The target is a bacterial plasmid stabilization system protein.

Target sequence: MSREVVWLPDAVTDLMRLRKFIQEKNPNAAKRAANKIKEGALTLMSNPESGRPVEGLSSFREILIPFGTGNYVLRYREENVTIAVVRVWHSKEERT

Starting binder: QGISPEKIKEFLEVAKELLELVKTGSSWSRERAREVLEIAAKEFGISEDDVDAYVDYILSILQ

All structures and binding effects here are computed, not measured, and may be mistaken.

## Round 1

Q: Binder Leu18 touches target Leu15 and Met16, while Glu43 contacts target Met16 and Lys20. What do phenylalanine in place of Leu18 and isoleucine in place of Glu43 do?

A: They are predicted to impair binding, so the starting design remains the reference. No reliable complex emerges; the bulkier ring or the loss of Glu43's salt bridge may be responsible.

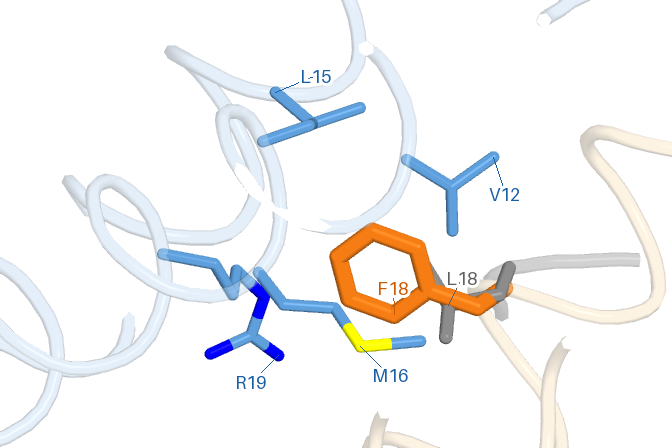
Phenylalanine (orange) in place of Leu18 (gray), near target Leu15 and Met16 (blue). In every panel, a dashed line is a polar contact in that particular model; the text counts only contacts that most of the models share.

## Round 2

Q: What about valine in place of Leu21, which touches target Trp7, Leu15 and Ala34, and glutamate in place of Ser27, which has no steady contact?

A: The pair is expected to help and enters the reference. Val21 keeps those contacts and adds target Lys38, while Glu27 stays unengaged. A smaller hydrophobic side chain may fit better, though neither substitution is tested alone.

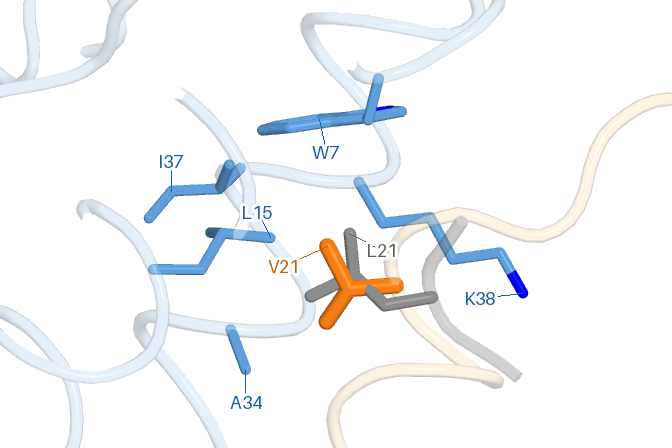
Valine in place of Leu21, near target Trp7, Leu15, Ala34 and Lys38.

## Round 3

Q: Suppose we put valine in place of Leu18, phenylalanine in place of Val22, threonine in place of Arg32 and tryptophan in place of Ile39? The originals touch target Leu15/Met16, Trp7, Val6/Trp7 and Pro9/Val12, respectively.

A: Predicted binding diminishes sharply, with no dependable placement. The two large rings may crowd the interface.

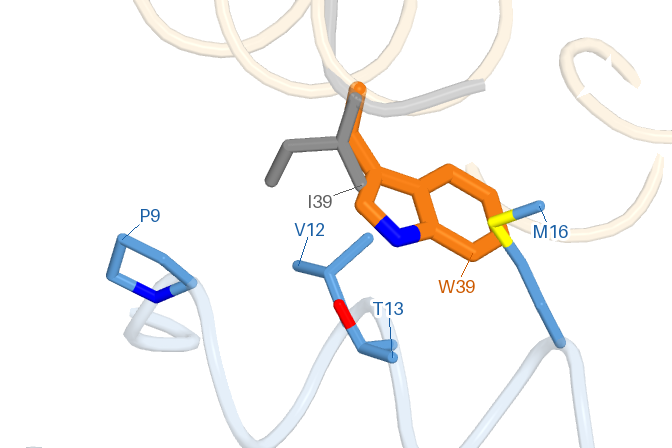
Tryptophan in place of Ile39, overlaid on the earlier pose near target Pro9 and Val12.

## Round 4

Q: Leu18 lies against target Leu15 and Met16, and Arg32 hydrogen-bonds to target Trp7's backbone. How do asparagine in place of Leu18 and methionine in place of Arg32 fare?

A: They are expected to hurt badly. The binder's position becomes uncertain, perhaps because polar asparagine suits a hydrophobic patch poorly.

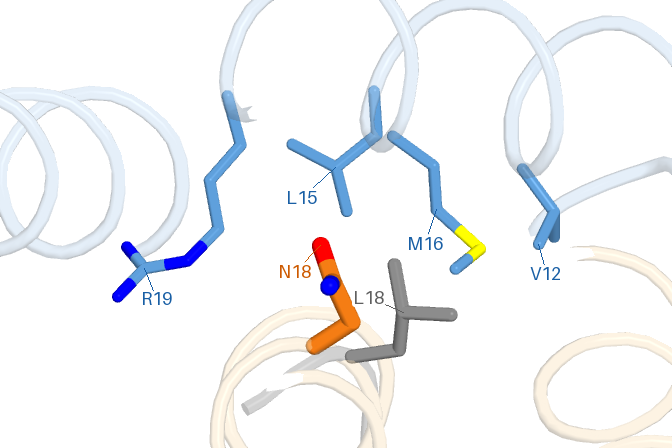
Asparagine in place of Leu18, near target Leu15 and Met16.

## Round 5

Q: What follows from lysine in place of Glu17, valine in place of Leu18, asparagine in place of Thr24 and valine in place of Arg32? The originals meet target Arg19, Leu15/Met16, Val5 and Val6/Trp7, respectively.

A: This set is predicted to impair binding greatly, and yields no trustworthy complex. Among several possible causes, lysine turns a salt bridge with target Arg19 into potential repulsion.

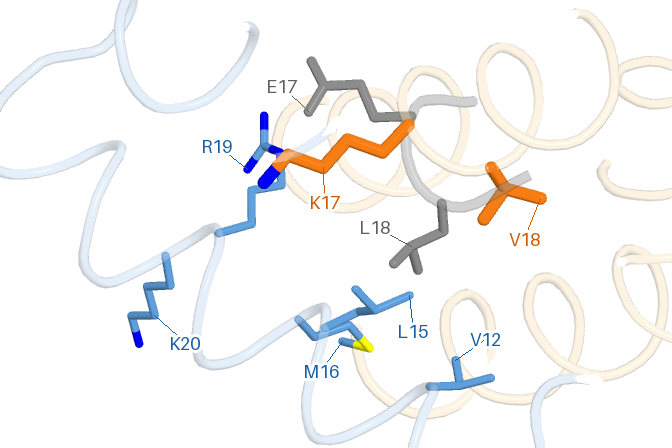
Valine in place of Leu18 and lysine in place of Glu17, overlaid on the earlier pose near target Leu15, Met16 and Arg19.

## Round 6

Q: Glu17 pairs with target Arg19, Arg32 touches target Val6 and Trp7, and binder Lys7 and Trp28 lack steady contacts. What about arginine in place of Lys7, tyrosine in place of Glu17, valine in place of Trp28 and glutamine in place of Arg32?

A: Predicted binding improves, and all four carry forward. Tyr17 rests on target Arg19 and Ala34, and binder Glu20 gains a salt bridge to target Lys38. The other three new residues make no lasting contact, and the credit cannot be apportioned.

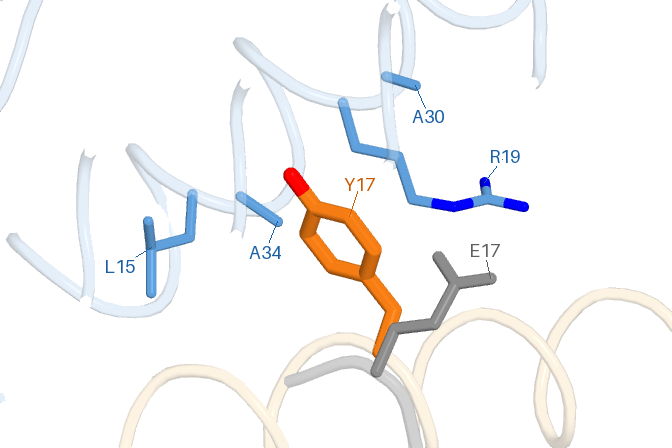
Tyrosine in place of Glu17, near target Arg19 and Ala34.

## Round 7

Q: What happens with aspartate in place of Val14, methionine in place of Glu20, tryptophan in place of Val36 and leucine in place of Ile39? The originals contact target Met16/Arg19, Lys38, Val12 (faintly) and Pro9/Val12, respectively.

A: The combination is expected to hurt severely, leaving the binding mode unresolved. It removes a salt bridge and may also bury a charge or overfill the interface.

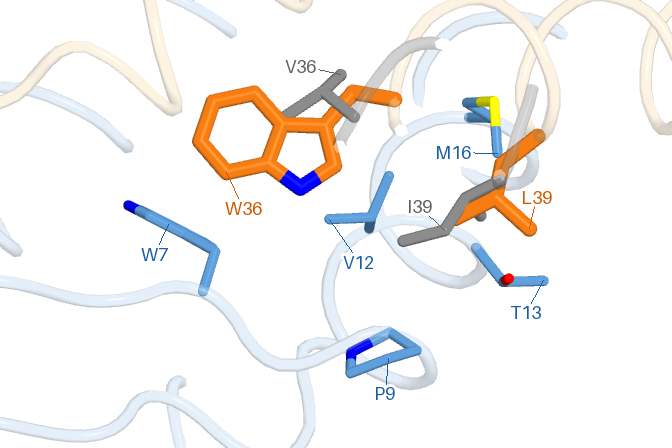
Leucine in place of Ile39 and tryptophan in place of Val36, near target Pro9 and Val12.

## Round 8

Q: Val14 touches target Met16 and Arg19, and Ala40 grazes that methionine. How do tyrosine in place of Val14 and leucine in place of Ala40 fare?

A: They are predicted to diminish binding steeply. No convincing arrangement appears, possibly because both add bulk around target Met16.

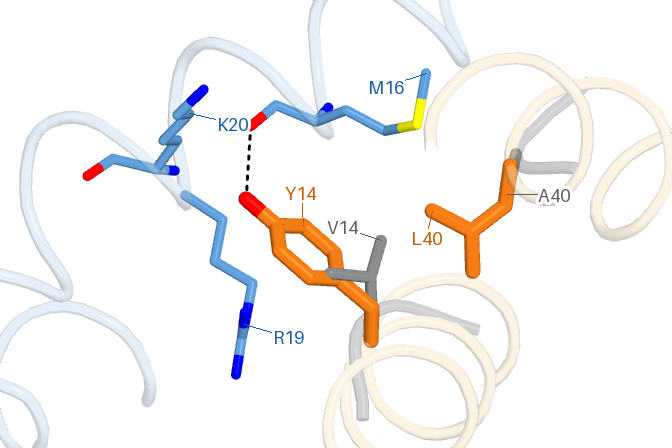
Tyrosine in place of Val14 and leucine in place of Ala40, near target Met16 and Arg19.

## Round 9

Q: Val21 nestles among target Trp7, Leu15, Ala34 and Lys38, with binder Lys23 near that lysine. What do arginine in place of Val21 and aspartate in place of Lys23 do?

A: Expected binding is greatly impaired, and the binder has no clear placement. Burying arginine's charge probably outweighs any relief of lysine repulsion.

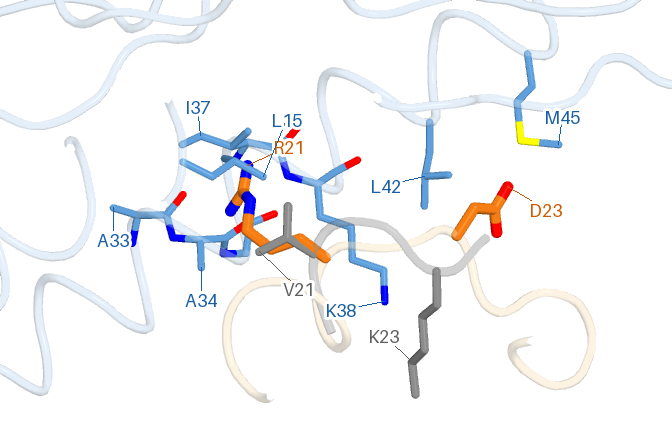
Arginine in place of Val21 and aspartate in place of Lys23, overlaid on the earlier pose near target Leu15, Ala34 and Lys38.

## Round 10

Q: Tyr17 touches target Arg19 and Ala34; Leu18 touches target Val12, Leu15 and Met16. What about tryptophan in place of Tyr17 and phenylalanine in place of Leu18?

A: The pair is expected to hurt considerably. Trp17 adds target Leu15 and Ala30, but Phe18 loses target Val12, and binder Val14 loses target Met16. Two large neighboring rings may distort the fit despite the added contacts.

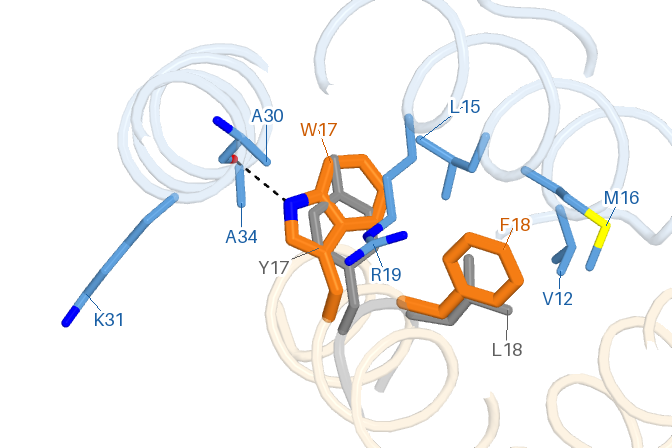
Tryptophan in place of Tyr17 and phenylalanine in place of Leu18, near target Leu15, Met16 and Arg19.

## Round 11

Q: Leu18 covers target Val12, Leu15 and Met16, and Thr24, in a loop, meets target Val5 and Leu42. What follows from histidine in place of Leu18 and glycine in place of Thr24?

A: Predicted binding diminishes drastically, without a reliable complex. Histidine's polarity and glycine's missing side chain could both weaken hydrophobic packing.

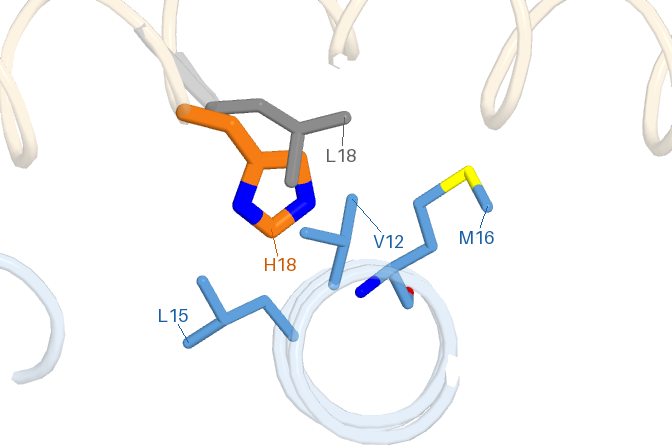
Histidine in place of Leu18, overlaid on the earlier pose near target Val12, Leu15 and Met16.

## Round 12

Q: Tyr17 spans target Arg19 and Ala34, while Val22 touches target Trp7. How do leucine in place of Tyr17 and isoleucine in place of Val22 fare?

A: They are predicted to impair binding. Ile22 keeps target Trp7, but Leu17 reaches only target Ala34, suggesting that engaging the arginine matters.

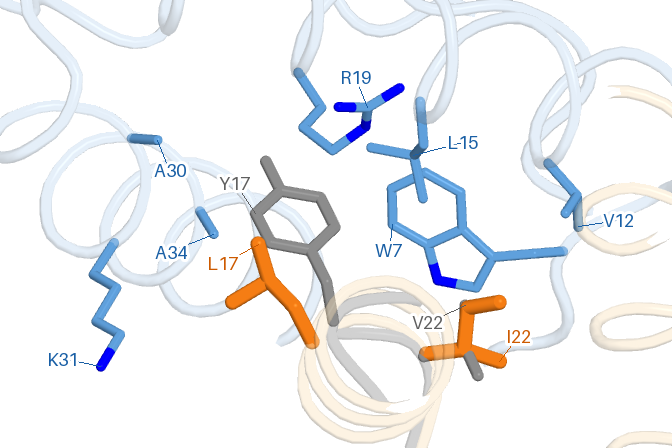
Leucine in place of Tyr17 and isoleucine in place of Val22, near target Trp7, Arg19 and Ala34.

## Round 13

Q: On the binder's second helix, Glu35 has no steady contact and Ile39 touches target Pro9 and Val12. What do isoleucine in place of Glu35 and valine in place of Ile39 do?

A: Together they are predicted to boost binding, giving a new reference. Ile35 reaches target Pro9, Val39 adds target Thr13, and binder Tyr17 and Gln32 gain hydrogen bonds to the target backbone. Broader hydrophobic coverage may seat the helix better.

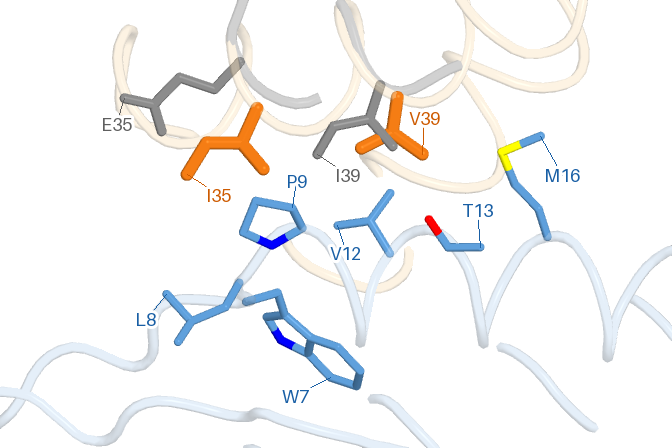
Valine in place of Ile39 and isoleucine in place of Glu35, near target Pro9, Val12 and Thr13.

## Round 14

Q: What about valine in place of both Ile46, in a loop, and Ile58, on the third helix, neither of which steadily touches the target?

A: Expected binding is essentially unchanged, and the reference stands. Both valines also stay off the interface, which probably explains it.

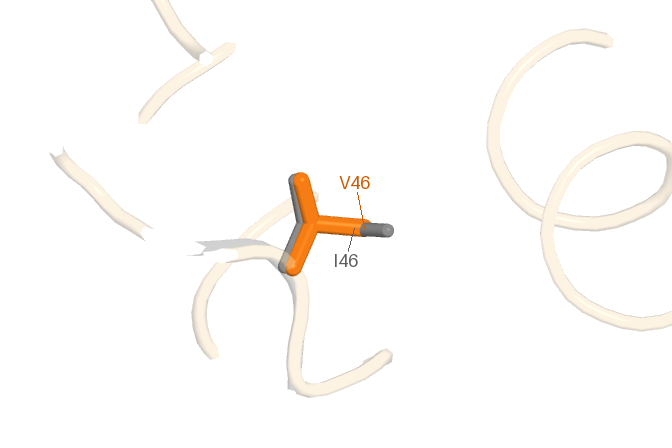
Valine in place of Ile46, with no target residue nearby.

## Round 15

Q: Tyr17 contacts target Arg19, Ala30 and Ala34, and Val22 contacts target Trp7. What happens with glutamate in place of Tyr17 and threonine in place of Val22?

A: Predicted binding holds about level, so the reference stays. Thr22 retains its contact, and Glu17 forms a salt bridge with target Arg19 that may offset the lost ring.

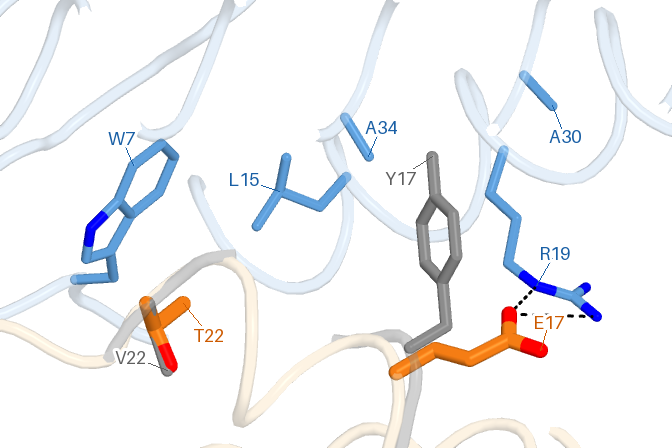
Glutamate in place of Tyr17 and threonine in place of Val22, near target Arg19 and Trp7.

## Round 16

Q: Suppose we put tryptophan in place of Tyr17, alanine in place of Leu18, aspartate in place of Glu20 and isoleucine in place of Val21? The originals meet target Arg19/Ala30/Ala34, Leu15/Met16, Lys38 and Trp7/Leu15/Ala34/Ile37, respectively.

A: These substitutions are expected to hurt. Most contacts survive, but Ala18 loses target Leu15 and only brushes target Met16, plausibly leaving a gap.

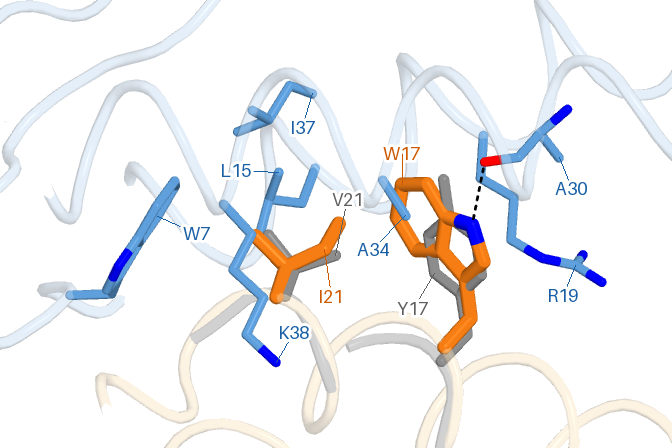
Isoleucine in place of Val21 and tryptophan in place of Tyr17, near target Trp7, Leu15, Arg19 and Ala34.

## Round 17

Q: Val22 rests on target Trp7, and Thr24 on target Val5 and Leu42. What do threonine in place of Val22 and serine in place of Thr24 do?

A: Little change in binding is predicted, and neither is kept. Thr22 preserves its contact, while Ser24 skims target Val5, Leu42 and Met45. These positions seem to tolerate small polar residues.

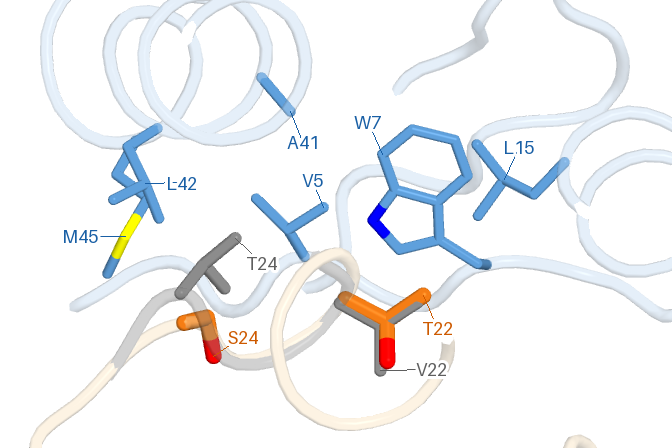
Serine in place of Thr24 and threonine in place of Val22, near target Val5, Trp7 and Leu42.

## What the predictions favor

The best design comes from round 13 and includes the substitutions of rounds 2 and 6. It is predicted to bind far better than the start.

Final binder: QGISPERIKEFLEVAKYLLEVVKTGSEVSREQARIVLEVAAKEFGISEDDVDAYVDYILSILQ

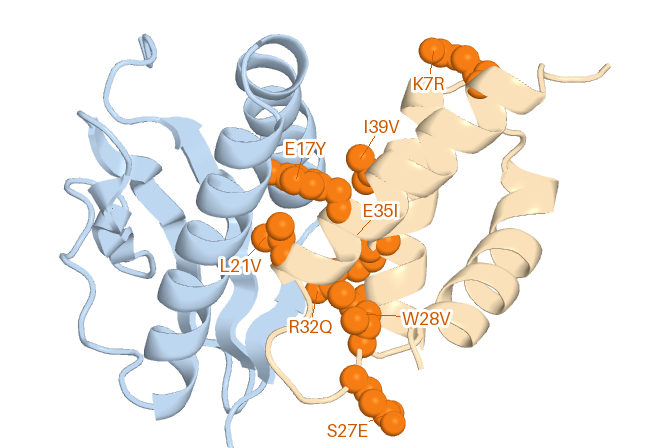
The final complex, with target pale blue, binder pale orange and side chains that differ from the start as orange spheres.

On the binder's first helix, the predictions favor aliphatic side chains of moderate size: Leu18 against target Leu15 and Met16, and Val21 among target Trp7, Leu15, Ala34 and Ile37. Beside them, they favor tyrosine or glutamate at position 17 to engage target Arg19, and Glu20 to pair with target Lys38. Small residues suffice at binder positions 22 and 24. On the second helix, compact hydrophobic Ile35, Val36 and Val39 cover target Pro9, Val12 and Thr13, while binder Gln32 hydrogen-bonds to target Trp7's backbone.

The predictions argue against replacing binder Leu18, burying charge at position 21, or crowding target Val12 and Met16 with bulky side chains. Each of these cautions is an inference, since every round combines substitutions.